# Substitutions in a minibinder against an N-acetyltransferase domain-containing protein

The target is an N-acetyltransferase domain-containing protein from Actinomycetes.

Target sequence: MSDAPPEQDGSGGGTGNGHPAYEISTDPARLDVDRLHRWLSTDAYWALGRSRDALERALAGSLNFGVYEIGSGSADGGGAQLAYARVITDGATFAWLCDVYVDRAARGRGIGSALVAAVRAHLAPYGLRRIALVTADAHEVYGKHGFTLLTDPALWMTWEAD

Starting binder sequence: GAEEIAEELKELAQERYEELVAEIREAAAARRAAGEDPEEVEAFEQRELRYDKRVLVNKIKLVEKWYRKGRLENPDDKDELLDIVSN

This is the structural model for those sequences.
Amino acid sequence: MSDAPPEQDGSGGGTGNGHPAYEISTDPARLDVDRLHRWLSTDAYWALGRSRDALERALAGSLNFGVYEIGSGSADGGGAQLAYARVITDGATFAWLCDVYVDRAARGRGIGSALVAAVRAHLAPYGLRRIALVTADAHEVYGKHGFTLLTDPALWMTWEAD
Amino acid sequence: GAEEIAEELKELAQERYEELVAEIREAAAARRAAGEDPEEVEAFEQRELRYDKRVLVNKIKLVEKWYRKGRLENPDDKDELLDIVSN
């Protein structure tokens, strides 16, 4: 199953407010799990049909990044969740970046790129040798953040489920 | 049978895709009218079209796989199958 960010990263101006009115957090208590399940199971081409149980197990074993609208002052702990990214890592040697998704209503605000940058910044102190991902068609977005195609694909092997 | 369901899903997916295309083109037209860089708007439009097509194609494949494996809760309920593809 390939991961890809939803890439509608237009500079400056989706249906959002046009300036940074969102924040990124790794606090798992802030995740809107109902919304995330709907996004991934119904609109993320790599994760269609993912069960609630599989999602919850994945969340429990991962470092989770949420993007949250900064509220108008009426909501506790900020506003609606706008995006998500998940990192699987041992904190020392390797990380896998996956499930990068931006809510369709929030696209065009640069959130996807900001999220990838935040992931890179968060992982930088870990001293990892490698952060890996797969993408069907977002190579340019990840390339802006230092990701490249595999130098030697022959070193990589996979086991694929049916 | 399974071939009839697959045919119906393809027809619905085509209708849904045409709706999504219209929405994306409207959004792109609005961005062009607002004076945004034409190359950035074109890139936005093409990315959205590819993404939505991939979602729809993969939904059809998923429903067909579920049908063949007996994993659909209501395999004879065409409204349920159509709801999965449409949402």

All structures and binding changes described here are computational predictions, unconfirmed by measurement.

## Y51N and V55K

Y51N with V55K is predicted to be very damaging, so the starting design remains the parent. In the parent's second helix, Y51 hydrogen-bonds to the backbone of target D43 and rests against target Y45 and W46, while V55 meets target Y45 and L48. The variant cannot be placed reliably, possibly because polar side chains suit this hydrophobic patch poorly.

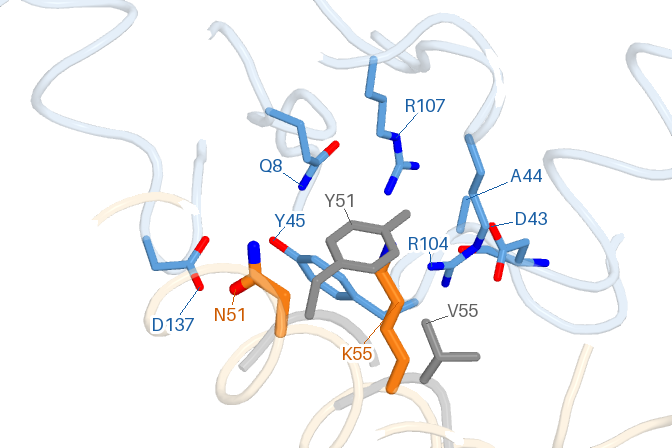
Y51N and V55K overlaid on the parent's pose, with old side chains gray, new ones orange and target residues, including D43 and Y45, blue. Throughout, dashed lines are the polar contacts of just the one model drawn; a bond that most other predictions lack is treated as absent in the text.

## R54A and L62K

With R54A and L62K, predicted affinity rises sharply, and this variant becomes the parent. In helix 2, A54 keeps the arginine's contact with target Y45 but loses target A136. K62 still lies against target L48 and adds a hydrogen bond to its backbone.

The binder also shifts: its F44 reaches target G108, its R50 bonds to the backbone of target D137, and its N58 trades a backbone hydrogen bond with target Y45 for packing. The gain may reflect this repositioning as much as either side chain.

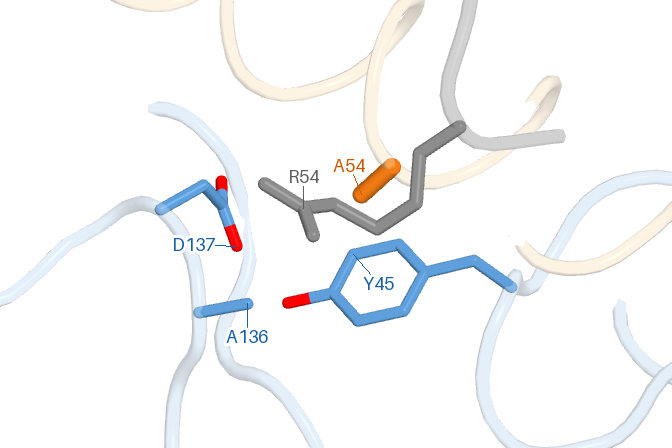
R54A beside target Y45, A136 and D137.

## E36D and F44D

The pair E36D and F44D is predicted to be harmful and is dropped. Binder loop position 36 has no lasting target contact with either side chain. In helix 2, D44 gives up the phenylalanine's packing against target G108 and only grazes target Q8, while binder E48 loses its salt bridge to target R107. These losses plausibly explain the decline.

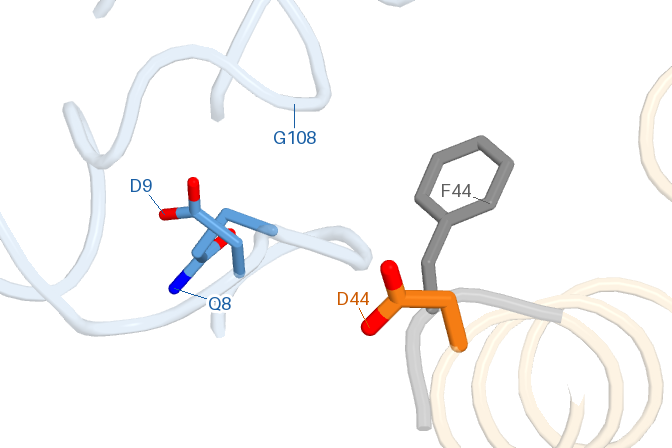
F44D with target Q8, D9 and G108.

## D52N and K62R

D52N and K62R make a much poorer predicted binder, leaving the parent unchanged. Neutral N52 replaces a salt bridge to target R104 with a hydrogen bond, while R62 reproduces the lysine's contacts with target L48. Either the lost charge pairing or the bulkier arginine could matter, but the contacts do not account for so large a drop.

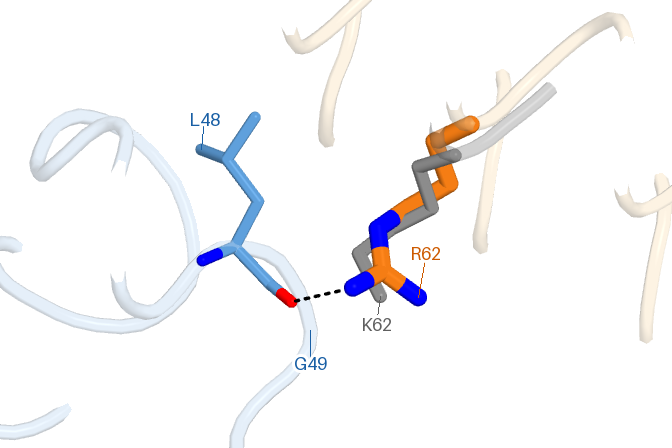
K62R next to target L48 and G49.

## E48F and I84L

E48F with I84L is predicted to diminish binding greatly and is discarded. The parent's E48 forms a salt bridge with target R107, and its I84, in helix 3, touches target L48. No dependable pose emerges for the variant. Phenylalanine cannot supply the salt bridge, although leucine's different branching may also contribute.

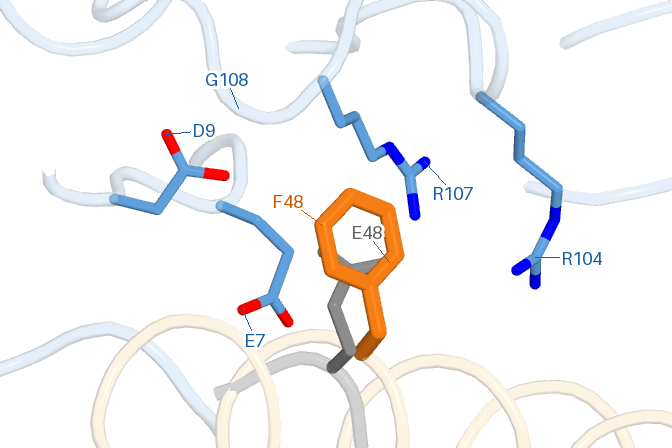
E48F superimposed on the parent's pose, near target R104, R107 and G108.

## V55A and K59Q

Predicted affinity falls steeply with V55A and K59Q, and neither is kept. In the parent, V55 sits against target Y45 and K59 against target L48. The variant's placement is uncertain, but both substitutions shorten a hydrocarbon surface on helix 2, which may leave the target patch less well covered.

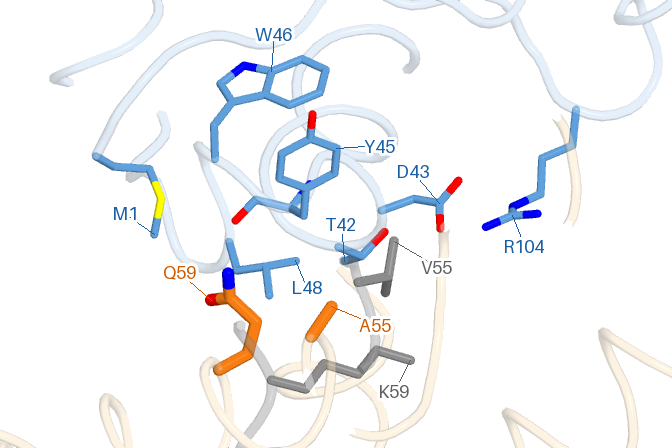
V55A and K59Q on the parent's pose, with target D43, Y45 and L48.

## R47M and N87E

R47M with N87E is predicted to be very harmful, so the parent stands. Its R47 only brushes target E7, Q8, E140 and V141, whereas its terminal N87 packs against target T42 and hydrogen-bonds to that residue's side chain and backbone. The variant has no reliable pose. Disturbed bonding to T42 or added net negative charge near an acidic surface could be responsible.

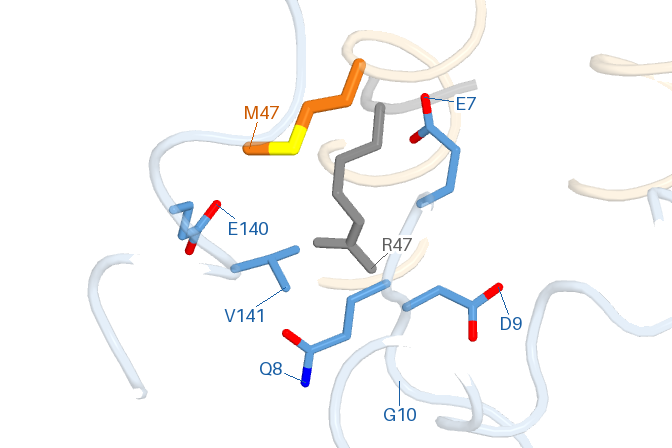
R47M overlaid on the parent's pose, near target E7, Q8, E140 and V141.

## R31M and A54S

R31M and A54S give a poorer predicted binder and are set aside. In helix 1, M31 grazes target Q8, where arginine had no persistent contact. S54 meets target Y45 as alanine did, and binder Y51 gains contacts with target A4 and P5. These contacts do not explain the decline.

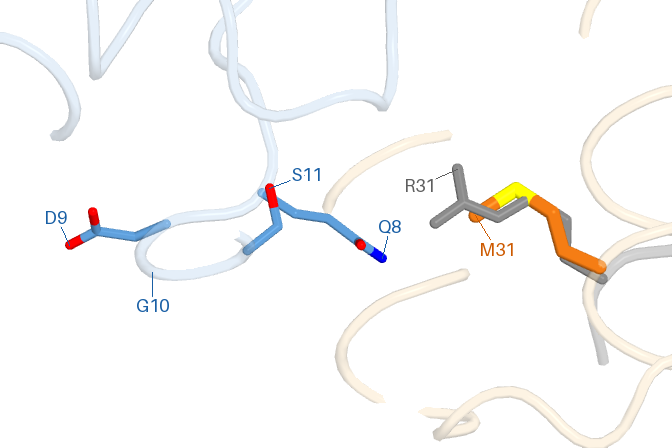
R31M beside target Q8, D9, G10 and S11.

## Y51K and K59W

Y51K with K59W is predicted to be severely damaging and is not carried forward. The parent's Y51 bonds to the backbone of target D43 and nestles among target Y45, W46 and R107, while its K59 touches target L48. The variant cannot be positioned with confidence. Lysine probably replaces the aromatic ring poorly, and tryptophan may be too bulky at 59.

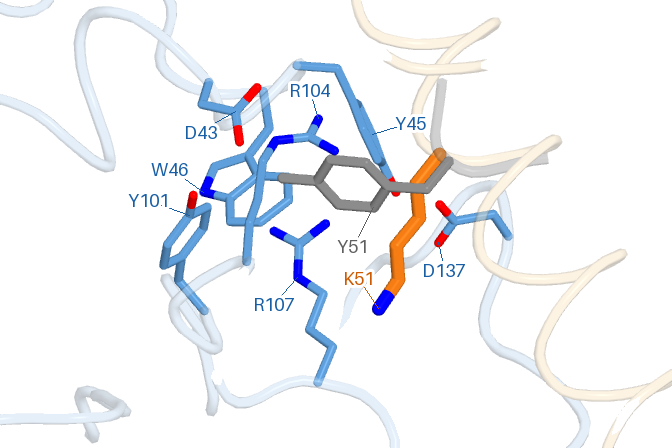
Y51K among target D43, Y45, W46 and R107.

## D52S and A54R

D52S with A54R is predicted to boost binding, giving a new parent. S52 holds target R104 through a hydrogen bond, so a salt bridge at this position appears dispensable. The restored R54 is long enough to reach target A136 as well as Y45.

Nearby, binder R50 exchanges its backbone hydrogen bond with target D137 for a salt bridge, and binder Y51 and V55 gain packing against target R104 and D43, respectively. Together these gains may outweigh the loss of binder N58's packing against target Y45 and binder D83's salt bridge to target R38.

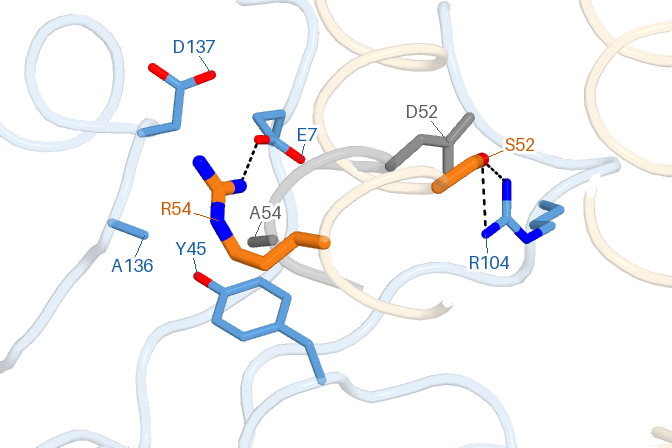
D52S and A54R with target Y45, R104, A136 and D137.

## N58I and D83N

With N58I and D83N, predicted affinity falls, and the parent is retained. I58 lies against target Y45 and L48 but cannot make asparagine's hydrogen bond to the Y45 backbone. Binder V55 also loses contact with target D43 and Y45, while position 83 skims target T42 as before. The new hydrophobic contact seems not to repay these losses.

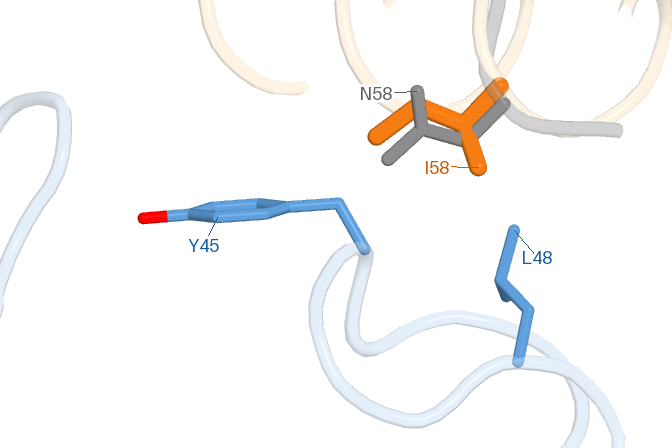
N58I beside target Y45 and L48.

## L20R and I84E

L20R and I84E are predicted to diminish binding sharply and are dropped. In helix 1, R20 keeps leucine's packing against target R104 and adds a salt bridge to target D43, but brings its positive charge close to that of R104. E84 loses isoleucine's packing against target G49, and binder K62 slips off target L48. Repulsion and looser packing may both contribute.

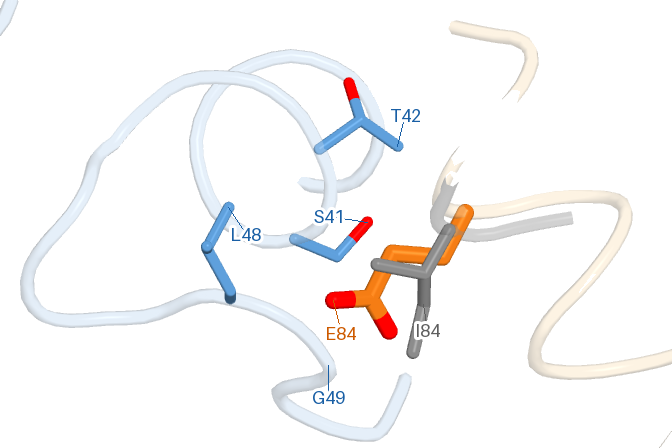
I84E near target S41, T42, L48 and G49.

## Y51W and S52A

Y51W with S52A is a much poorer predicted binder, so the parent stays. W51 preserves the contacts with target D43, Y45 and W46, and touches target Y101 and R107 in place of R104. A52 cannot hydrogen-bond to target R104, and binder V55 and K59 lose their packing against target Y45 and L48. The larger ring may displace the helix, but its effect cannot be separated from the loss of serine's hydroxyl.

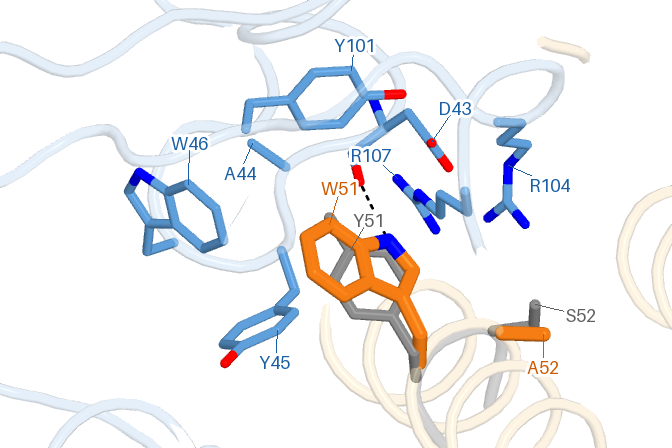
Y51W and S52A among target Y45, W46, Y101, R104 and R107.

## R47S and Y51H

Predicted affinity falls heavily with R47S and Y51H, and both are discarded. Binder position 47 makes only glancing contact before and after. H51 retains the hydrogen bond to the backbone of target D43 but loses packing against target Y45, W46 and R104. Although binder N58 gains packing against Y45, the result suggests that the hydrogen bond at 51 is insufficient by itself.

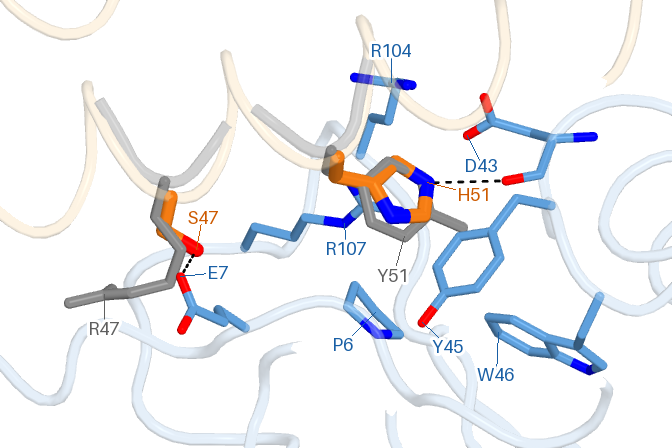
R47S and Y51H with target E7, D43, Y45 and W46.

## Y51N and R54Q

Y51N with R54Q is predicted to be very harmful, leaving the parent in place. N51 hydrogen-bonds to target R104 and R107 but abandons target D43, Y45 and W46. Q54 keeps target Y45 without reaching A136, and binder R50 loses its salt bridge to target D137. The new polar bonds apparently cannot make up for the lost contacts.

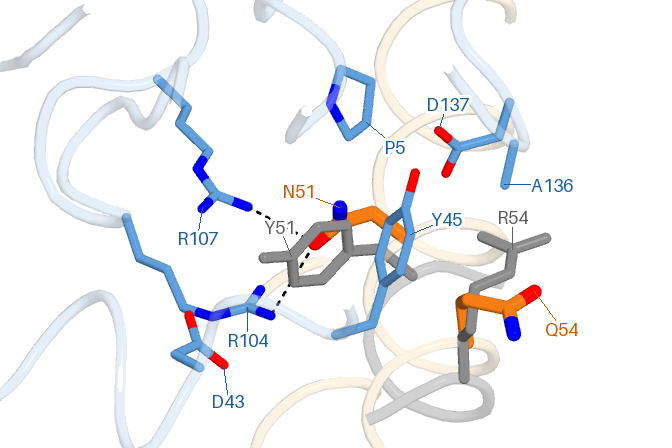
Y51N and R54Q near target Y45, R104, R107 and A136.

## R50E and K62L

R50E with K62L is predicted to be advantageous, and both are kept. E50 gives up the salt bridge to target D137 and finds no stable partner, while L62 rests against target L48 as lysine did. Leucine may suit that nonpolar neighbor in this pose, although the reverse substitution was part of an earlier large gain. The contacts do not clearly explain the improvement.

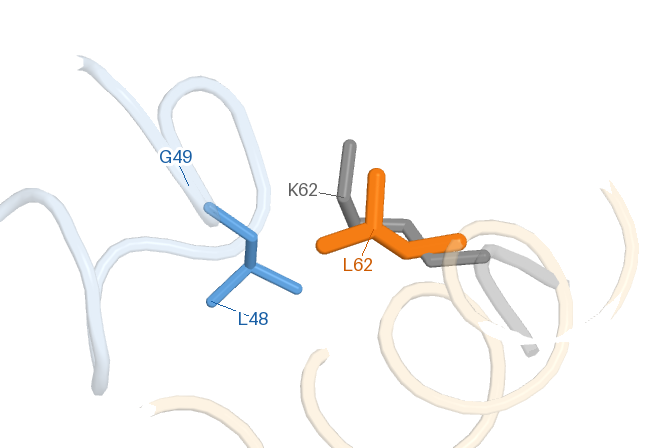
K62L next to target L48 and G49.

## The resulting design

The best design overall has this sequence: GAEEIAEELKELAQERYEELVAEIREAAAARRAAGEDPEEVEAFEQRELEYSKRVLVNKIKLVEKWYRKGRLENPDDKDELLDIVSN

It is a far better predicted binder than the start. Positions 54 and 62 have returned to their original residues, so only R50E and D52S distinguish the two.

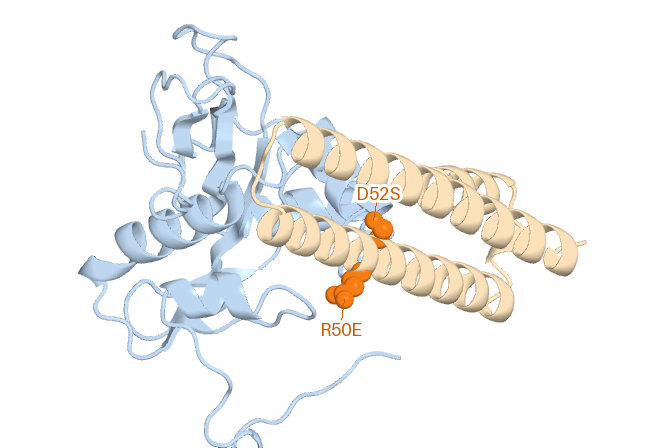
The whole final complex, with the target pale blue, the binder pale orange and the side chains changed by R50E and D52S as orange spheres.

## What this target wants from a binder

The predictions favor a helix that covers target Y45, W46 and L48 while offering polar partners to target R104 and R107. At its center, binder Y51 combines aromatic packing with a hydrogen bond to the target backbone. Around it, the preferred binder residues are nonpolar V55 and L62, long-chained R54 and K59, hydrogen-bonding N58 and S52, and acidic E48. Binder L20, F44, I84 and N87 support the edges, while position 50 appears to need no target contact.

The predictions argue most consistently against replacing Y51: every such variant is a much poorer predicted binder, although each carries a second substitution. With the same caveat, they disfavor shrinking V55, making E48 or N58 hydrophobic, and placing charges at binder positions 20, 44, 84 or 87.